# Varying a minibinder against a UspA family universal stress protein

The starting design was a 74-residue minibinder directed at a universal stress protein of the UspA family from Lactobacillaceae.

Target sequence: MKKHDVDLNFELANRLFSEILVAVDEDDSESSLAAFKYALSMAKTNQATLGIVTVLELEDLNVFEALSPEKRTAIRQNLEAALKLYIAKAHEVGVEKVKAFIREGKPAATIINDVIPVFRPDVLICGSKTKPINNRQKIFIGSQASYLAQNAPCSVMVIRPSFNK

Starting binder sequence: SKYIEEVIKEFIIAVEFILKSELAEKGGDDSLFVLEVEVSVPHPEKPGKRILIIVRSSIDGKGNFSATAEVFDN

Predicted complex (target, then binder):
């Protein structure tokens, strides 16, 4: 068997992530901002398509919001406006291929069942809540991040806010 | 496994790029940026199982980058 040392030494190693999905949640802006920054950096490095998903949690609606079509429409429009800011930032830093997804439901299950089959990411990036994670005590912070990490058909990268001194 | 080693390398490359960008934007000689990332990877050979990888990394004000990866396959 011939060895291909020359070919192997010059392989492009920068195509493992062609489709990157990031989940953002405006209610946890610190964690979502960190996840978004890492997704942008990876998308630039890999020349990847960036998918940005946000999910309106229907269980967070009060009774009037849940029963009012007008209020639900307004809430979706607010999420749409917030998502446009993420898209604009991606374009500003040079990530040109961006797709956006707004959904309603339980965030992690909705991402896995409704978005991942459409976008087909190589990696899903999400934020953690503010709790520290000990891998010997718990799998991840927050029930939604834990569900993604346990059930997604791709790699899941959970970003903790860093402590900078 | 070789698959896990390649996955670790790709995440370390991504983290290094992120930390270098933080250093360039906000850094000074006394800066220290640290990052811990938890990566859950579907097991390539054991359906329904996952591998947890903890990547701990830092970059100092002089640009010295370091990273460790801890793998939990059980």

All structures and binding outcomes here are computer predictions rather than measurements, with the outcomes resting on how a model scored each interface.

The binder met the target mainly through its first helix and first strand. The helix lay across target Leu16 and Phe17 and along the target helix bearing Lys37, Tyr38, Ser41 and Met42. The strand paired with a target strand through backbone hydrogen bonds to Val156 and Val158. From the binder's second strand, Arg50 reached the target segment between Ala149 and Cys154. Each variant was made from the running best, initially this design, and compared with it.

## 1. Ile18Tyr

The mutation Ile18Tyr, in the binder's first helix, was predicted to be beneficial. Isoleucine had rested against target Tyr38 alone, whereas tyrosine reached both Tyr38 and Lys37. An aromatic ring offers a broad face to the aliphatic part of a lysine, which may explain the gain. Elsewhere, binder Glu36 gained a backbone hydrogen bond with target Arg160, and binder Phe11 lost contact with target Val123. This variant became the running best.

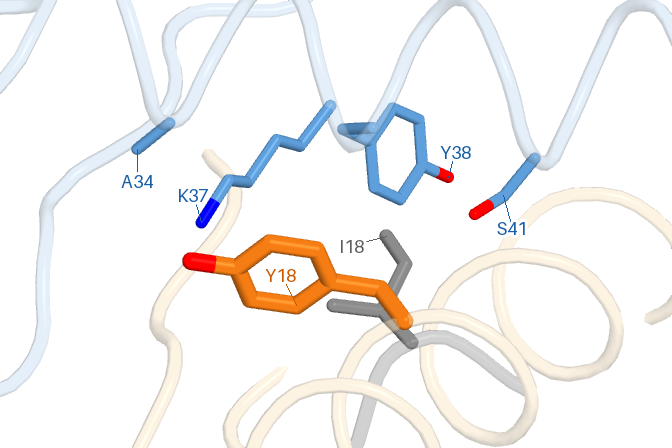
Ile18Tyr, with the old side chain in gray, the new one in orange, and target Ala34, Lys37, Tyr38 and Ser41 in blue. Here and below, any dashes link polar atoms that lie close in one sampled model; the text follows the consensus of the predictions, so the two can differ.

## 2. Glu22Gln

With Glu22Gln, a turn further along the helix, predicted affinity fell. The glutamate had formed a salt bridge with target Lys37, but glutamine made no lasting contact with the target. Because the two side chains are nearly the same size, the missing charge was the likely cause. Glu22 was retained.

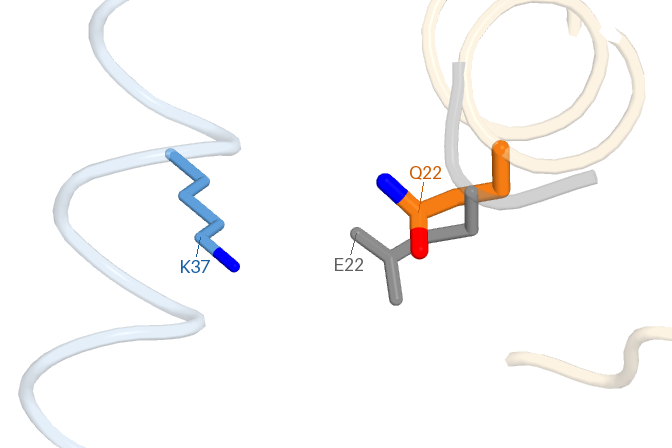
Glu22Gln beside target Lys37.

## 3. Ile13Met

The helix variant Ile13Met was inferior by the score and was set aside. Isoleucine had only grazed target Thr45, and methionine found no steady partner. So small a change in contacts does not readily explain the result.

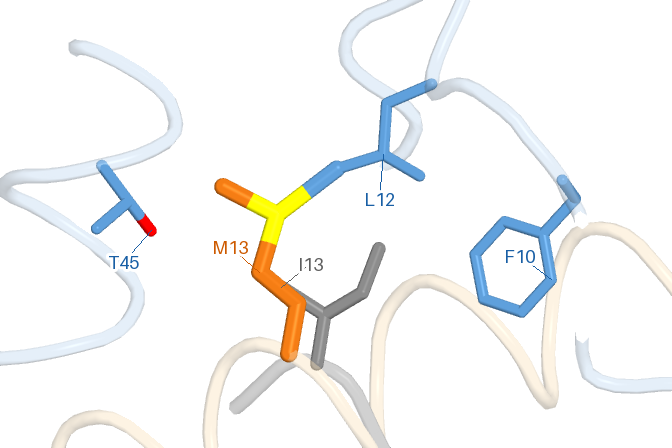
Ile13Met with target Phe10, Leu12 and Thr45.

## 4. Glu25Ser

Glu25Ser, late in the first helix, was predicted to be deleterious. Like Glu22, binder Glu25 had made a salt bridge with target Lys37, and the short, uncharged serine kept no stable target contact. The two results suggested that both acidic residues near this lysine contributed. The running best was unchanged.

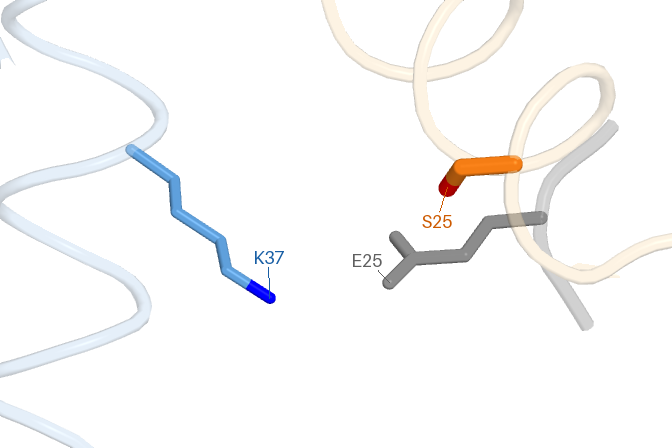
Glu25Ser next to target Lys37.

## 5. Leu35Trp

Predicted affinity fell with Leu35Trp, in the binder's first strand. Leucine had lain against target Tyr38. Tryptophan kept that contact, reached target Ile159 and Ser162, and hydrogen-bonded to the backbone of target Arg160, while binder Phe11 regained target Val123. However, the backbone hydrogen bond between binder Glu36 and target Arg160 disappeared. The bulky indole may have disturbed the strand pairing at a cost that its new contacts could not repay. Leu35 stayed.

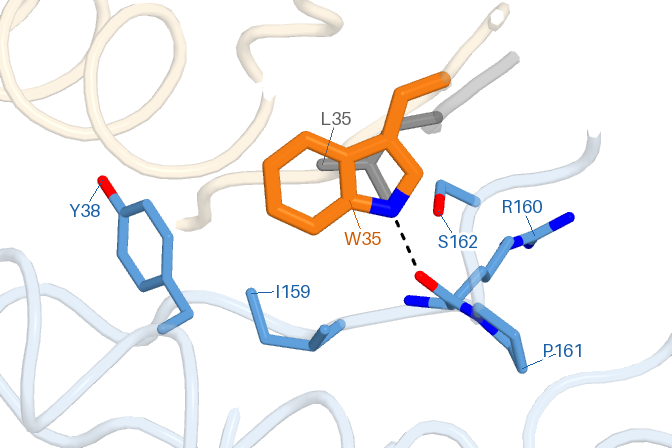
Leu35Trp among target Tyr38, Ile159, Arg160, Pro161 and Ser162.

## 6. Arg50Met

Arg50Met, in the second strand, was predicted to be strongly deleterious. Arginine had donated hydrogen bonds to the backbone of target Ala149, Ala152 and Cys154 while lying against Ala149 and Gln150. The variant could not be placed on the target reliably, so its contacts were unknown. Methionine is long and flexible but has no side-chain donors, a plausible reason for the loss. The mutation was discarded.

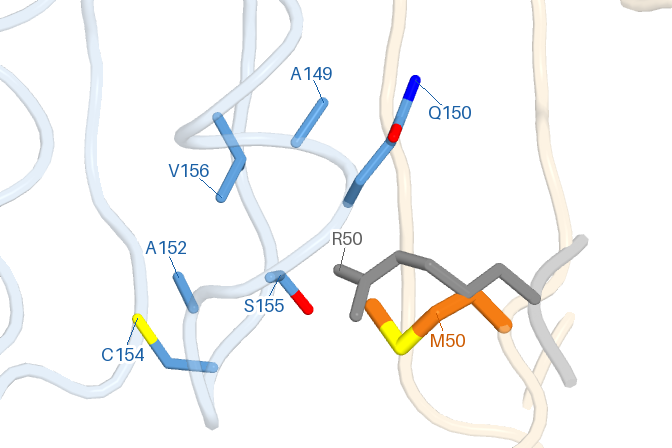
Arg50Met with target Ala149, Gln150, Ala152 and Cys154 to Val156.

## 7. Tyr3Phe

Tyr3Phe, near the start of the first helix, was predicted to be neutral. Neither ring touched the target consistently, so the hydroxyl group apparently mattered little to the interface. The running best kept its tyrosine.

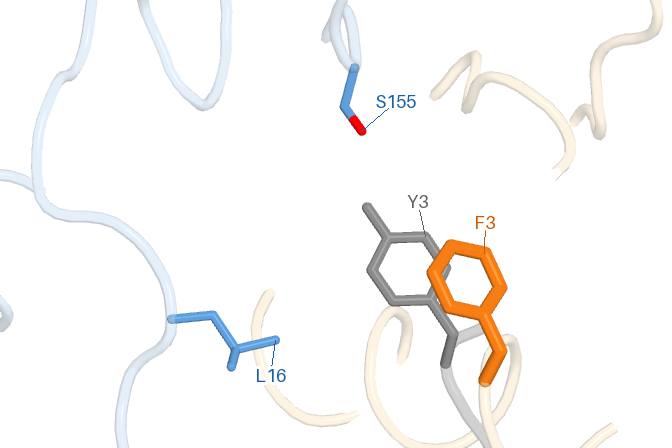
Tyr3Phe with target Leu16 and Ser155.

## 8. Ala14Lys

The mutation Ala14Lys, in the middle of the first helix, lowered predicted affinity. Alanine had sat against target Tyr38 and Met42. Lysine preserved both contacts, touched target Thr45 and formed a hydrogen bond to target Asn46. Fitting a long, charged side chain between two helices probably cost more than these additions returned, and alanine was kept.

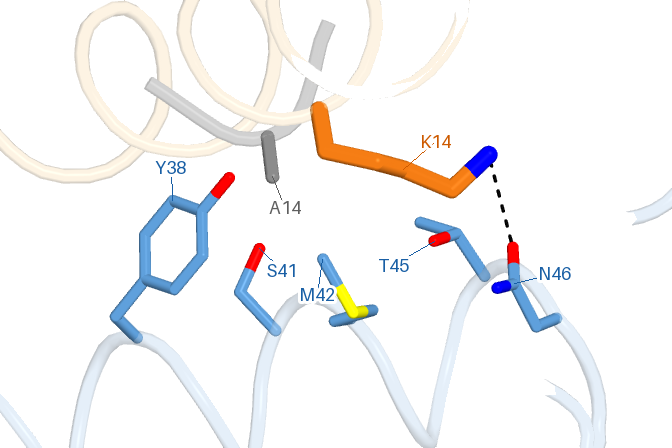
Ala14Lys with target Tyr38, Ser41, Met42, Thr45 and Asn46.

## 9. Arg50Phe

The second-strand variant Arg50Phe was far inferior by the score and was dropped. No dependable binding arrangement emerged for it. A phenyl ring is flat like arginine's guanidinium group, but it cannot donate hydrogen bonds to the target backbone, so a flat shape alone appeared insufficient.

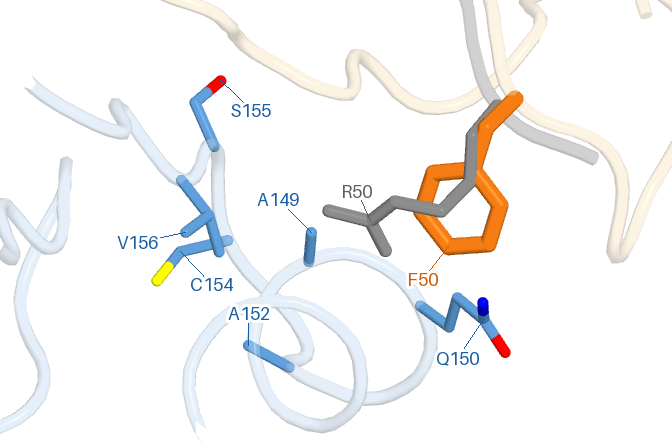
Arg50Phe laid onto the earlier design's pose, with target Ala149, Gln150, Ala152 and Cys154 to Val156.

## 10. Glu10Leu

Glu10Leu, in the first helix, was predicted to be deleterious. Both side chains lay against target Leu16 and Phe17, so the contacts left the difference unexplained. Although those neighbours are hydrophobic, matching them with leucine brought no predicted benefit, and Glu10 remained.

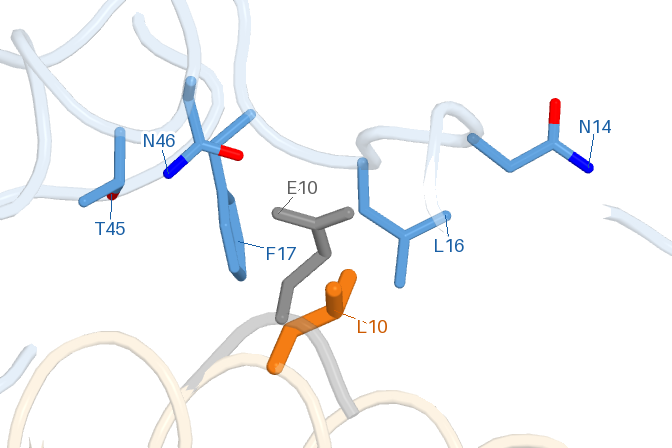
Glu10Leu with target Asn14, Leu16, Phe17, Thr45 and Asn46.

## 11. Phe72Asp

With Phe72Asp, in the binder's third strand, predicted affinity fell sharply. Phenylalanine had made no regular contact with the target, yet the modelled complex became uncertain without it. The effect may have run through the binder's own fold, since aspartate is a poor strand former and cannot replace the packing of an aromatic ring. Phe72 was retained.

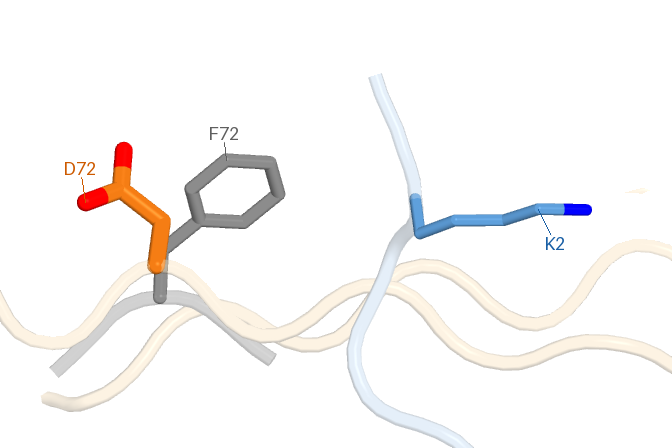
Phe72Asp with target Lys2.

## 12. Arg50Tyr

Arg50Tyr, in the second strand, was predicted to be highly deleterious. As with methionine and phenylalanine, the binder's position on the target was left in doubt. Tyrosine can donate a hydrogen bond, but its hydroxyl presumably could not replace a guanidinium group spanning the carbonyls of target Ala149, Ala152 and Cys154. Arginine stayed in the running best.

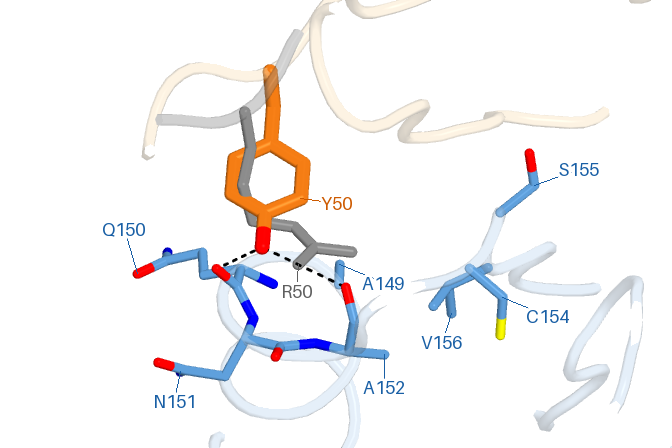
Arg50Tyr with target Ala149 to Ala152 and Cys154 to Val156.

## 13. Val15Ala

With Val15Ala, in the first helix, predicted affinity rose sharply. Valine had pressed against target Tyr38, whereas alanine only brushed it, and binder Val37 now made contact with that ring. Trimming the branched side chain may have let the target tyrosine settle between the binder's helix and strand. Alanine's greater helix propensity could also have helped. The variant, carrying Ile18Tyr and Val15Ala, became the running best.

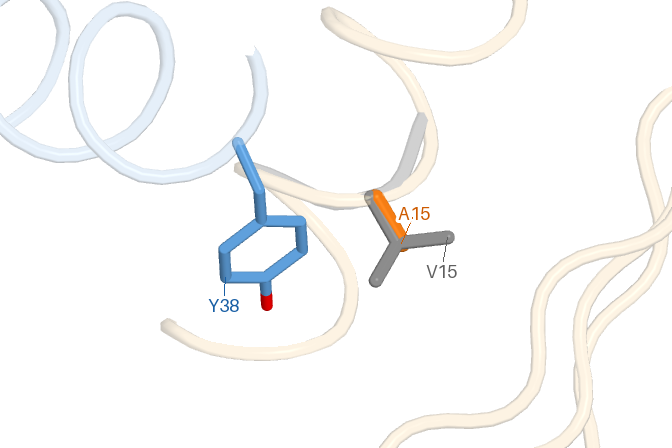
Val15Ala beside target Tyr38.

## 14. Ser40Glu

The first-strand variant Ser40Glu was much inferior by the score. The serine hydroxyl had hydrogen-bonded to the backbone of target Ala149. Glutamate still touched that residue and kept the main-chain pairing with target Val156, but the side-chain bond was lost, as was the bond from binder Arg50 to the same alanine. A carboxylate cannot donate to a carbonyl, and it may also have drawn the arginine aside. Ser40 was kept.

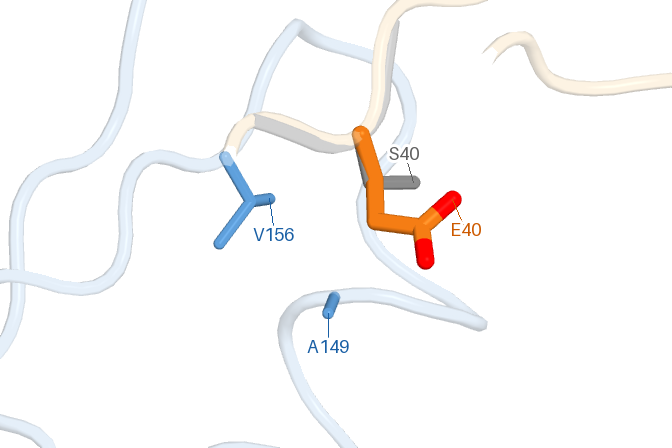
Ser40Glu with target Ala149 and Val156.

## 15. Val41Tyr

Val41Tyr, at the next strand position, was predicted to be strongly deleterious. Valine had scarcely reached target Ser155. Tyrosine made fuller contact with it, but binder Val7 lost its contact with target Leu16. The large ring may have shifted the binder enough to loosen the early part of its helix. The mutation was not carried forward.

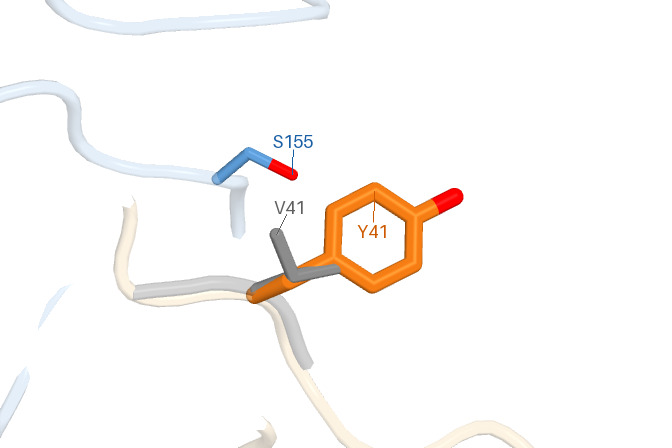
Val41Tyr beside target Ser155.

## 16. Ala14Leu

Predicted affinity fell with the helix mutation Ala14Leu. Leucine added target Ser41 to alanine's contacts with Tyr38 and Met42. Meanwhile, binder Val7 parted from target Leu16 and Phe17, and binder Glu38 lost a salt bridge with target Arg160. Since a charged and a hydrophobic replacement had both scored worse, limited space was the simplest interpretation. Ala14 remained.

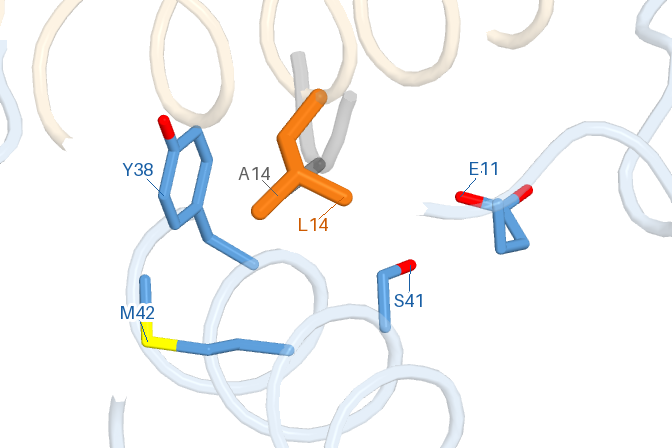
Ala14Leu with target Glu11, Tyr38, Ser41 and Met42.

## 17. Tyr18Gln

The helix variant Tyr18Gln was far inferior by the score. Tyrosine had covered target Ala34, Lys37 and Tyr38. Glutamine kept the latter two and hydrogen-bonded to the backbone of Tyr38, but binder Glu22 and Glu25 both lost their salt bridges with target Lys37.

Binder Val34 also lost its backbone pairing with target Ser162. New hydrogen bonds, from binder Glu22 to target Ser162 and from the backbone of binder Leu32 to target Asn164 and Lys165, did not make up the difference. With isoleucine also scoring below tyrosine, the ring seemed to suit this surface, perhaps by holding the target lysine near its acidic partners. Tyr18 was retained.

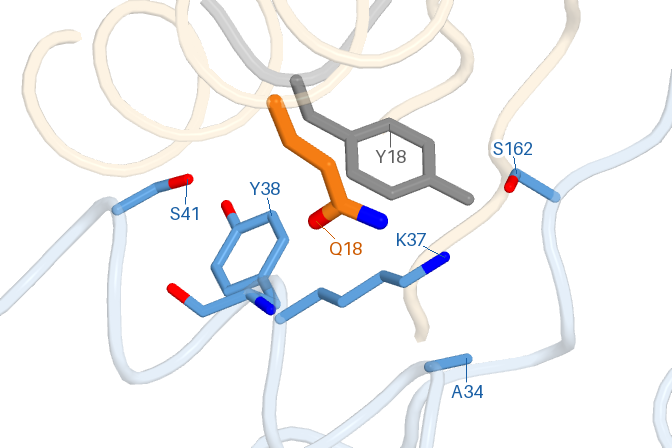
Tyr18Gln with target Ala34, Lys37, Tyr38, Ser41 and Ser162.

## 18. Phe11Thr

Phe11Thr, in the first helix, was predicted to be beneficial. Phenylalanine had nestled against target Phe17, Met42 and Met157. Threonine gave up these contacts and kept only the hydrogen bond from its backbone to target Tyr38. Elsewhere, binder Tyr3 came to rest on target Leu16, and binder Ala14 on target Ser41. The smaller residue may have let the helix seat more closely along its length. This variant became the running best.

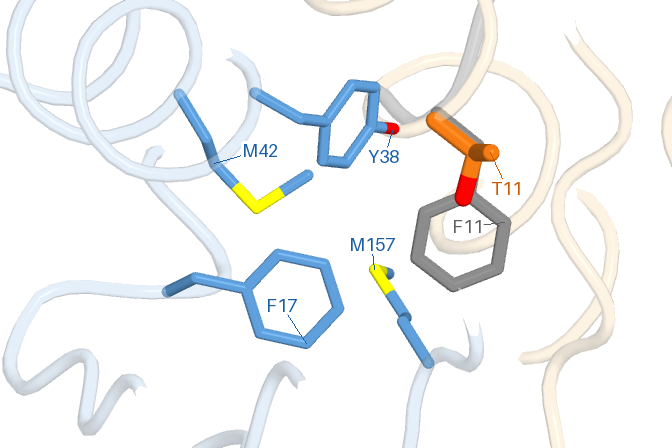
Phe11Thr with target Phe17, Tyr38, Met42 and Met157.

## The final design and what the target favors

The best design overall combined Phe11Thr, Val15Ala and Ile18Tyr, and its predicted affinity was far above that of the start. Its interface was modelled with confidence.

Final binder sequence: SKYIEEVIKETIIAAEFYLKSELAEKGGDDSLFVLEVEVSVPHPEKPGKRILIIVRSSIDGKGNFSATAEVFDN

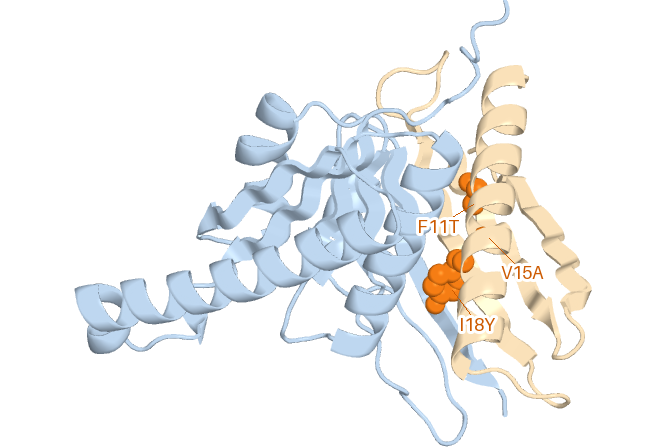
The whole final complex, with the target in pale blue, the binder in pale orange, and the side chains that differ from the start as orange spheres.

The predictions favor a binder that pairs a strand with the target's strand from Val156 to Asn164 and lays a helix beside target Tyr38. In the final design, the backbones of binder residues 32, 34, 36, 38 and 40 carried that pairing, with Glu36 and Glu38 adding salt bridges to target Arg160. Between them, the aliphatic binder residues Leu35, Val37 and Val39 covered a surface formed by target Tyr38, Met157, Ile159 and Pro161. Around target Ala149, the predictions favor side chains that donate hydrogen bonds to backbone carbonyls: a small serine at binder position 40 and an arginine at 50, for which none of the tested replacements came close.

On the binder helix, they favor small residues facing target Tyr38, namely threonine at 11 and alanine at 14 and 15. Target Lys37 is best served by a tyrosine at binder position 18 and glutamates at 22 and 25. Binder Glu10, Ile13 and Phe72 are also worth keeping, although their contacts did not show why.

The predictions argue against removing those acidic side chains or hydrogen-bond donors, and against adding bulk at binder positions 14, 35 and 41. Larger residues at those three sites made more local contacts but scored worse, usually with contacts lost elsewhere, so a side chain is best judged by how the whole binder sits once it is in place.